Sequence changes in a minibinder against a rhodanese-like protein

The target was a rhodanese-like domain-containing protein from Lactococcus.

Target sequence: MFHIFRQRKTITMPVLLQKLNKGRPVVGDVRERSEYEAGHLKGVRNVPLKELNQLSLANDTPVYVLCQSGKRSKQAYKTLEKKGMIVLDVEGGMNTYKGRVVK

Starting binder sequence: SDEDEARAEARLRRLARNKDFDGMRALFKKKDLDKGDVKDFVKDLMKFFDKDYKSMTRDELDILANILKFLENYDNPDAAKLRKEAKKAKKNA

In silico complex, binder last:
């Protein structure tokens, strides 16, 4: 049933990784640039919280957001949802990722 | 799926914001939603409103009121009652 107010939509890291393997989802790593450059998921873009206003997508294109622990991506979720975007928050962020990172 | 839910919910919010009642009707038909589903949805909206109405923005209250106006087509008296409460809350927002 519809939950049209104040219900954060989430996915898990394994589900995000499946999407990255099969296609080119729009994924934003909202950590600071230094954290991103120290190691990040292949195929994701760095969009720190201060830069979220620069993100522009078609209304029907979902964006997946992640950070280190999930705290910052929860804030990013709220900001992007207010802009009318379809947003999913990756639960637990990079802390739940056990694979290799790229620089 | 969470993505399918997010898409449908964003669509409903847009349709309601734009007062697109034909669009809401088409969405409910596509999802095969009936009078019983509407009853459950209104009950959930009542619980949310009772808990959170003081923090709702005017835009959210407008969306809620327009959805409830649409849902009155399902002969749900609680939808009409909650719509009146949402309009009162908007005056104070």
């Amino acid at each position: 049933m519809f939950h049209i107010f104040r219900q954060r939509k989430t996915i898990t890291m394994p589900v995000l990784l499946q999407k990255l393997n099969k296609g080119r989802p729009v994924v934003g790593d909202v950590r600071e640039r230094s954290e991103y450059e120290a190691g990040h998921l292949k195929g994701v873009r760095n969009v720190p919280l201060k830069e979220l206003n620069q993100l522009s997508l078609a209304n029907d294109t979902p964006v997946y957001v992640l950070c280190q622990s999930g705290k910052r991506s929860k804030q990013a979720y709220k900001t992007l949802e207010k802009k009318g975007m379809i947003v999913l928050d990756v639960e637990g962020g990079m802390n739940t990722y056990k694979g290799r990172v790229v620089k | 799926s969470d993505e399918d839910e997010a898409r449908a919910e964003a669509r409903l919010r847009r349709l309601a914001r734009n007062k697109d009642f034909d669009g809401m009707r088409a969405l409910f038909k596509k999802k095969d939603l009936d009078k019983g589903d509407v009853k459950d949805f209104v009950k959930d909206l009542m619980k949310f409103f009772d808990k959170d109405y003081k923090s709702m923005t005017r835009d959210e209250l407008d969306i809620l009121a327009n959805i409830l106006k649409f849902l009155e087509n399902y002969d749900n008296p609680d939808a009409a009652k909650l719509r009146k409460e949402a309009k009162k809350a908007k005056k104070n927002a």

All structures, and the effect of every sequence change, were computed rather than measured.

Round 1 tested E9D in helix 1, and the prediction was a probable improvement. The glutamate had formed a salt bridge with target K9, hydrogen-bonded to the backbone of target H3, and lain against target F2, H3 and I4. Aspartate kept all of these but the contact with target F2, which binder A8 now touched. Binder E5 lost its own salt bridge to target K9. The shorter acid may have fitted this space more comfortably, and E9D entered the parent sequence, the best design so far.

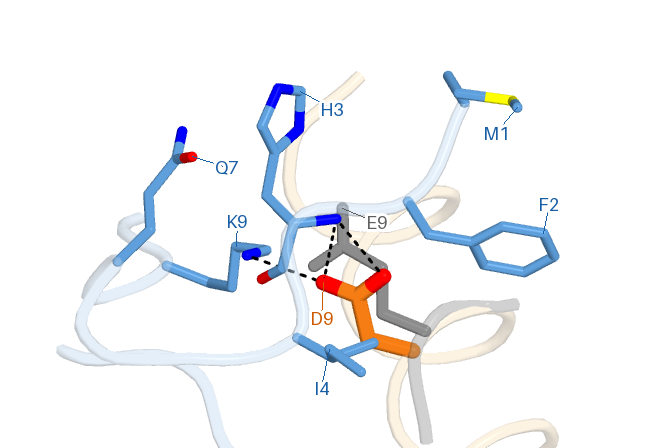
E9D, with the old side chain in gray, the new one in orange, and target residues including F2, H3, I4 and K9 in blue. Only one of the repeated predictions is pictured each time, with dashes for its possible hydrogen bonds; some don't hold up in repeat predictions, and the text doesn't count them.

When L33M and F41L were introduced into the parent sequence in round 2, predicted binding was weakened. Binder L33, in a loop, and F41, in helix 3, had both rested against target M1 and F2. The new leucine kept both partners, but the methionine lost target M1. Looser packing around the target's N-terminus was a plausible cause, although this round could not separate the substitutions. Neither was kept.

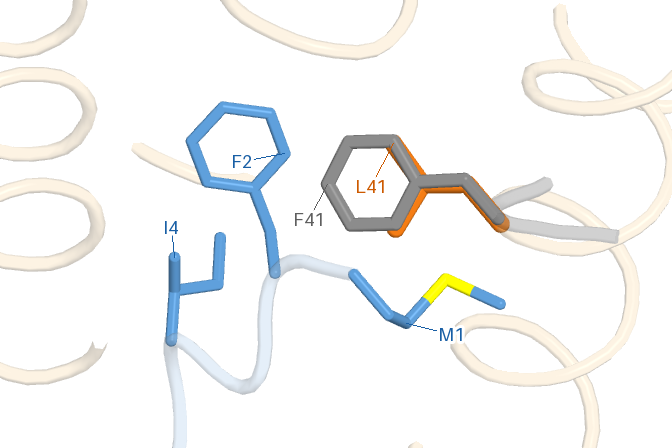
F41L beside target M1, F2 and I4.

Round 3 assessed E5D with F28L, and the variant was predicted to bind far less strongly than the parent sequence. Binder E5 had touched target K9 from helix 1, and F28 had met target F2 from helix 2. The variant could not be placed reliably on the target, so its contacts were unknown. Losing an aromatic partner for target F2 may have mattered, but so may shortening the acid. Both were dropped.

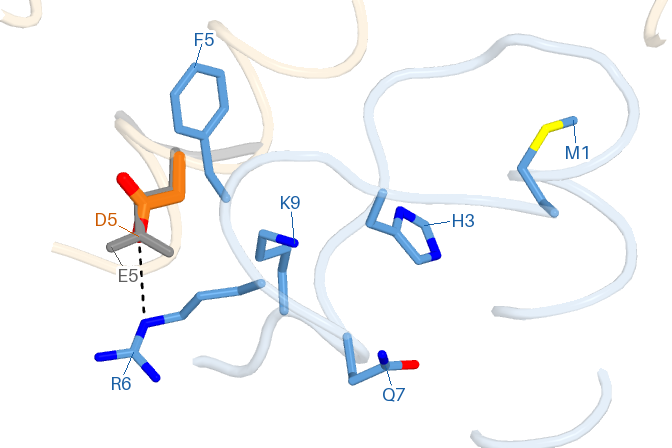
E5D with nearby target residues, including H3, Q7 and K9.

In round 4, the binder carrying D2A compared favorably with the parent sequence in the computation. At the start of helix 1, the aspartate had contacted target K9 and hydrogen-bonded to the backbone of target T10. Alanine only grazed target T10, I11 and L88, but binder E3 gained packing against target K19, and binder L12 against target I4. Removing a charge near hydrophobic residues perhaps let the helix settle better. D2A was carried forward.

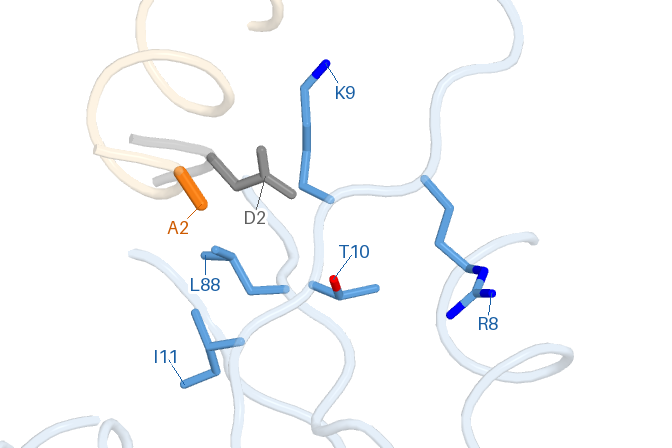
D2A near target K9, T10, I11 and L88.

Once D9E was in place in round 5, the binder was expected to hold the target more loosely. Glutamate again reached target F2 and kept the same polar partners, and binder E5 recovered its salt bridge. However, binder A6, A8 and L12 lost their packing against target L88, F2 and I4, respectively. As in round 1, the shorter side chain seemed to let its neighbors approach the target. D9 stayed.

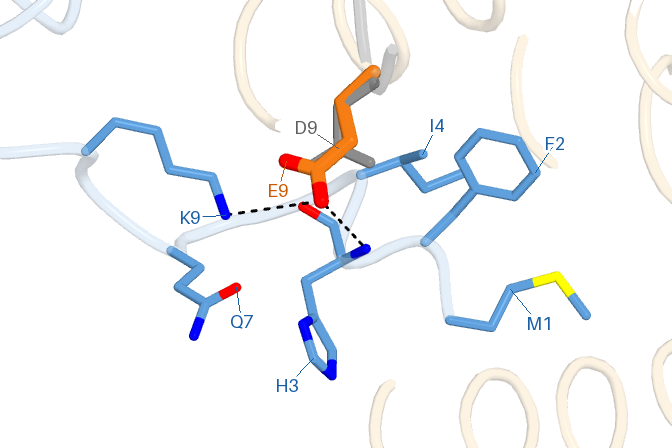
D9E alongside target F2, H3, I4 and K9.

Round 6 tried L64F in helix 4, computed to be a probable impairment. Both side chains lay against target F5. With the larger ring, binder I67 also reached that residue, but binder E60 no longer packed against it, and helix 1 lost packing with target K19 and L88. The extra bulk may have shifted target F5 in its pocket, and leucine was retained.

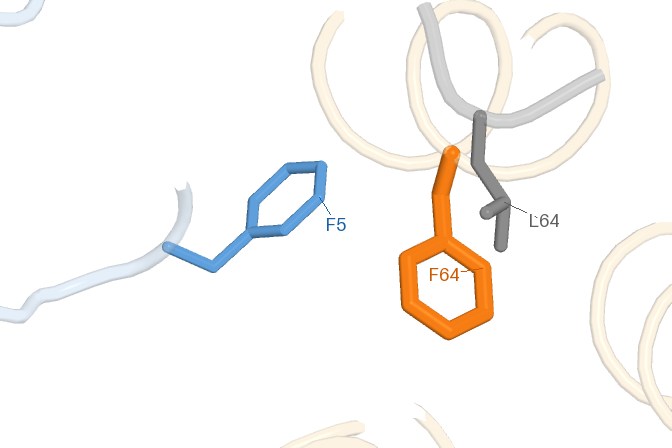
L64F next to target F5.

When round 7 brought D37H and D52H into helix 3, modelled binding improved. Position 37 lay against target M1 before and after, while position 52 only brushed target R6 in either form. The contacts therefore did not explain the gain, and neither substitution could be credited alone. Both joined the parent sequence.

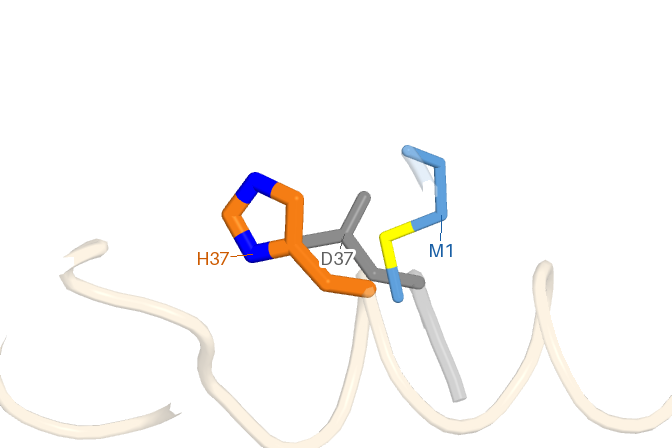
D37H beside target M1.

Round 8 examined L12P, and the variant was predicted to bind far less strongly than the parent sequence. From helix 1, leucine had touched both target F2 and I4, whereas the proline variant gave no dependable arrangement of the complex. Proline lacks the backbone hydrogen that a helix needs, so it probably disturbed the helix as well as removing hydrophobic contact. It was discarded.

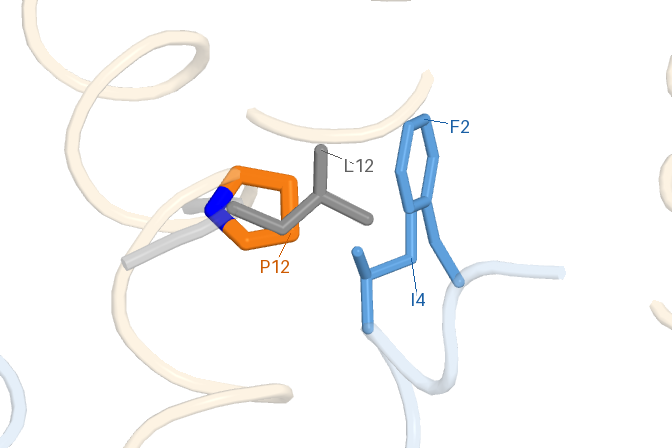
L12P with target F2 and I4.

In round 9, the binder carrying A2M, S55D and I67V was computed to bind better than the parent sequence. Methionine packed against target K9 and L88, which alanine had only skimmed. In the loop before helix 4, D55 preserved a backbone hydrogen bond to target R6 and replaced serine's other hydrogen bond to it with a salt bridge. In helix 4, V67 largely gave up the contact isoleucine had made with target I4. Longer hydrophobic reach and charge pairing were both plausible contributors, though neither was isolated. All three were carried forward.

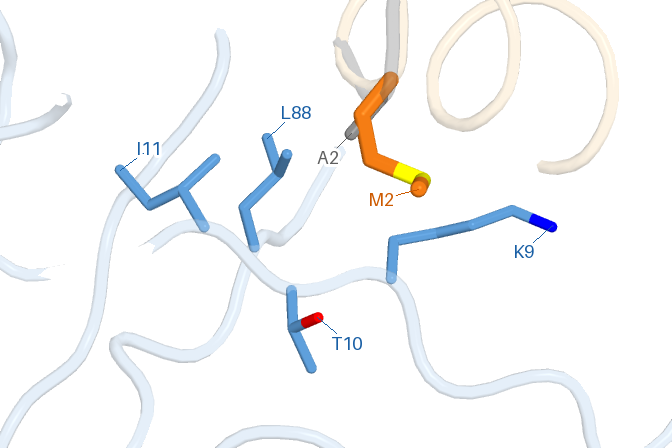
A2M near target K9, T10, I11 and L88.

With K31L placed in helix 2 in round 10, the binder was expected to bind about as before. Leucine lay against target F2 as lysine had, while binder E3 lost packing with target K19. The hydrocarbon part of lysine apparently served the ring well enough, and the parent sequence was unchanged.

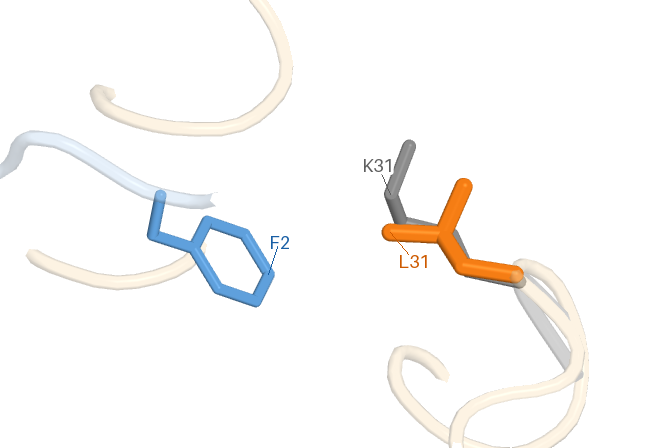
K31L beside target F2.

Round 11 combined K31L, F41L and Y53R, and the prediction was a probable wash. Both leucines touched target F2, but position 41 no longer reached target M1. Loop position 53 had no persistent target contact as either residue, and binder E3 lost packing with target K19 and Y64. These losses seemed minor or were offset, and the set was not adopted.

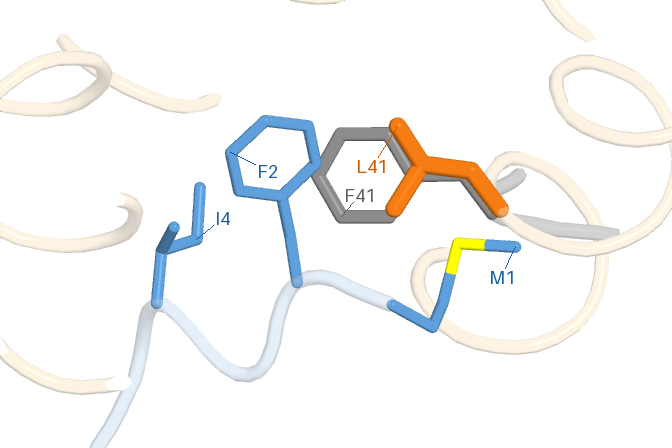
F41L with target M1, F2 and I4.

When only K31L and F41L were introduced in round 12, predicted binding was left essentially unchanged. The leucines and binder E3 showed the same losses as before, while binder E3, D9 and L45 picked up target P62, F2 and I4, respectively. The similar outcome suggested that Y53R had mattered little. The pair was set aside.

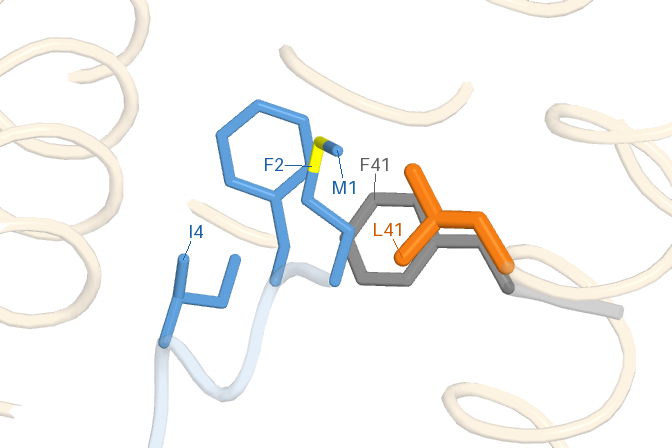
F41L near target M1, F2 and I4.

Round 13 assessed A10V, L33E and I63W together, and the variant was modelled as binding far less strongly than the parent sequence. Binder A10 in helix 1 had touched target I86, loop residue L33 had covered target M1 and F2, and I63 in helix 4 had met target F5. No trustworthy placement emerged for the variant. Crowding by valine or tryptophan, or a charge amid hydrophobic groups, could each have been responsible. None was kept.

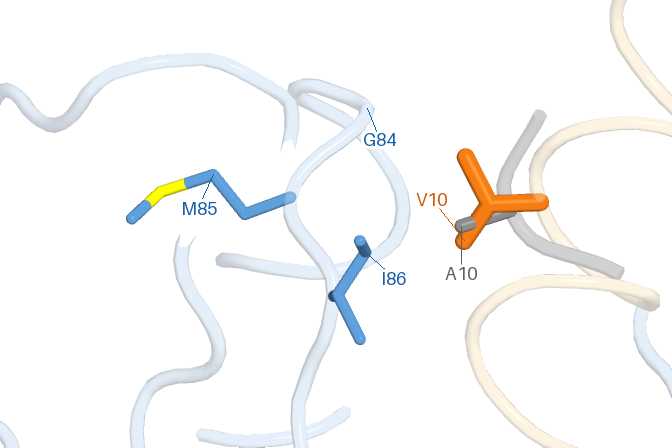
A10V with target G84, M85 and I86.

In round 14, the binder carrying F21V was computed to bind comparably to the parent sequence. Neither residue at this helix 2 position made lasting contact with the target, which probably explained the indifference, although binder E3 lost packing with target K19. F21 remained.

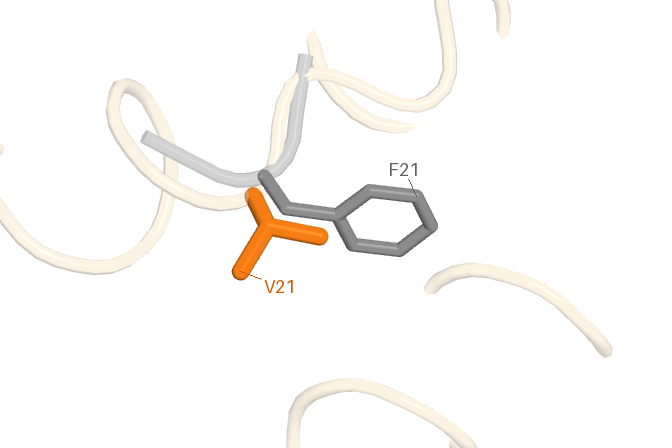
F21V, with no target residue close enough to be drawn.

Once D32G and Y74Q were made in round 15, the binder was expected to hold the target much as before. Position 32 in a loop and position 74 in helix 4 had no consistent target contact before or after, so there was presumably little to gain or lose. The parent sequence stood.

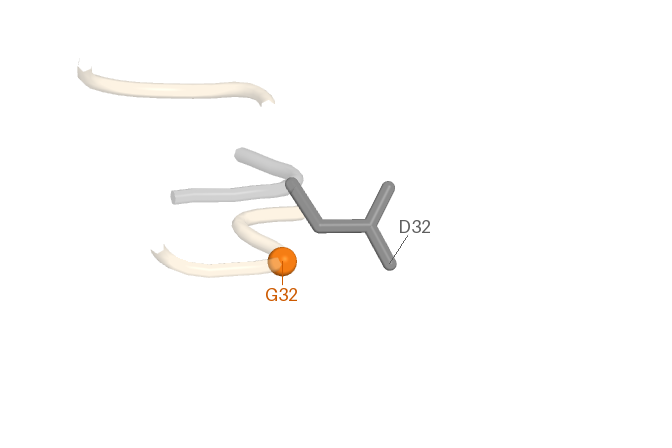
D32G, with no target residue near enough to appear.

Round 16 tested L33E, E60D and L64V, and the prediction was a probable impairment, and a large one. Binder L33 had touched target M1 and F2. In helix 4, E60 and L64 had both packed against target F5, and E60 had formed a salt bridge with target R6. None of the replacements held a steady contact, and binder H52 and D55 also lost their bonds to target R6. The new charge and the shortened side chains may together have released the target's N-terminal segment. L33E had now appeared in two much poorer variants, but never alone. The set was rejected.

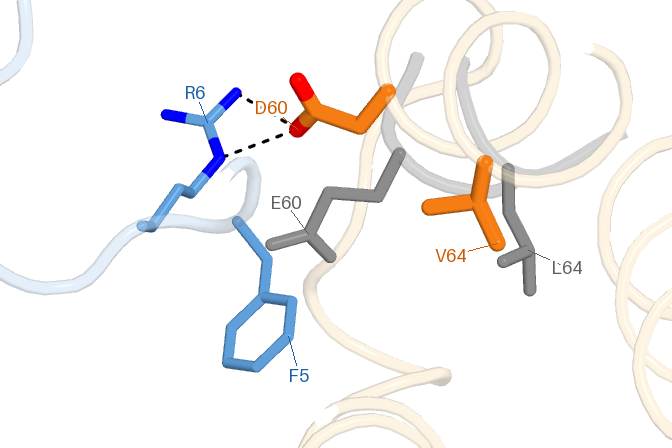
E60D and L64V beside target F5 and R6.

When F41L was introduced alone in round 17, predicted binding hardly changed. Leucine kept target F2 and lost target M1, so an aromatic ring appeared dispensable here. This pointed toward L33M as the liability in round 2, although the parent sequence had changed since then. F41 was retained.

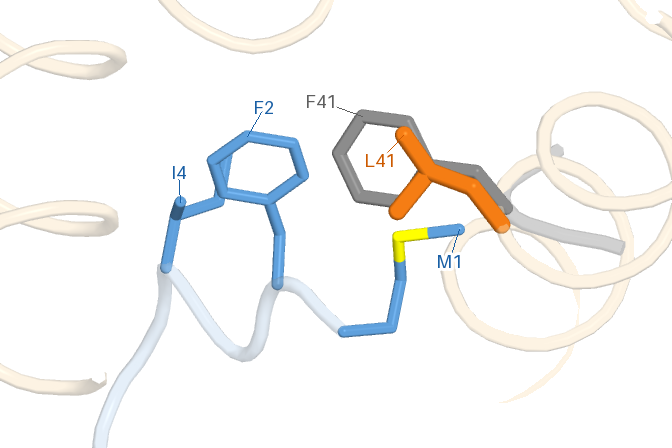
F41L alongside target M1, F2 and I4.

Round 18 examined N73Q in helix 4, and the variant was predicted to bind about as strongly as the parent sequence. Neither amide engaged the target steadily, so the added length probably had nothing to act on. It was not adopted.

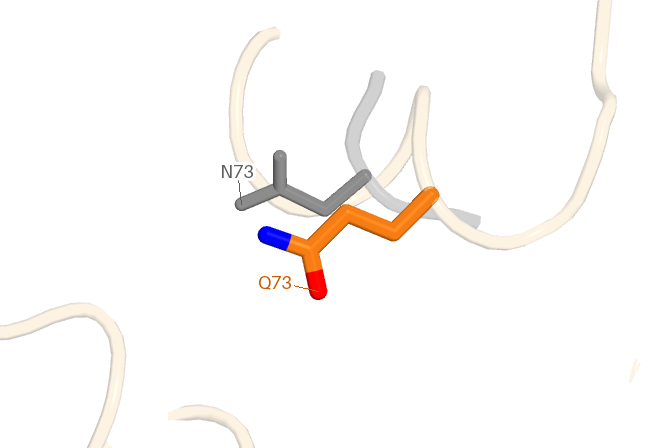
N73Q, with no target residue within drawing distance.

The best design overall came from round 9 and was predicted to bind far better than the start. It carried D2M (by way of alanine), E9D, D37H, D52H, S55D and I67V.

Final binder sequence: SMEDEARADARLRRLARNKDFDGMRALFKKKDLDKGHVKDFVKDLMKFFDKHYKDMTRDELDILANVLKFLENYDNPDAAKLRKEAKKAKKNA

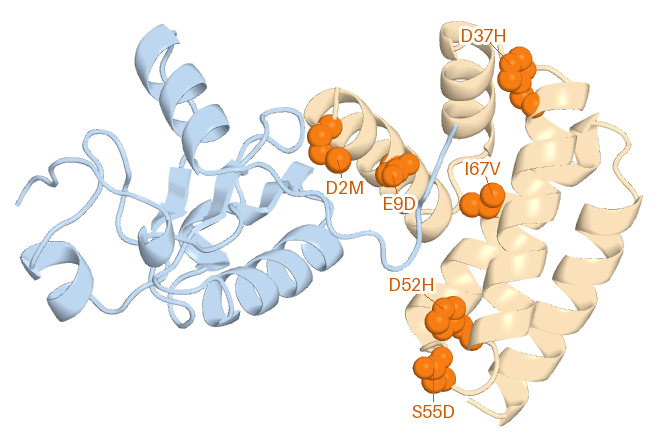
The final complex, with the target in pale blue, the binder in pale orange, and side chains that differ from the start as orange spheres.

The predictions favored a binder that surrounded the target's N-terminal loop with hydrophobic side chains. Binder A8, L12, L27, F28, K31, L33 and F41 gathered around target F2, and binder L45, F48, I63 and L64 around target F5. Polar partners completed the site. Binder D9 paired with target K9, binder D9 and R13 bonded to the loop's backbone, and binder H52, D55 and E60 held target R6. Helix 1 also met the folded domain, pairing binder E3, R13 and R14 with target K19, E81 and D60, respectively.

The clearest predicted preferences were aspartate over glutamate at binder position 9, a nonpolar residue over aspartate at 2, and leucine over phenylalanine at 64. Leucine was tolerated at 31 and 41, and substitutions away from the interface brought no gain. The predictions argued against proline at 12 and, with less certainty about the individual cause, against combinations that shrank, crowded or added charge to the lining around target F2 and F5.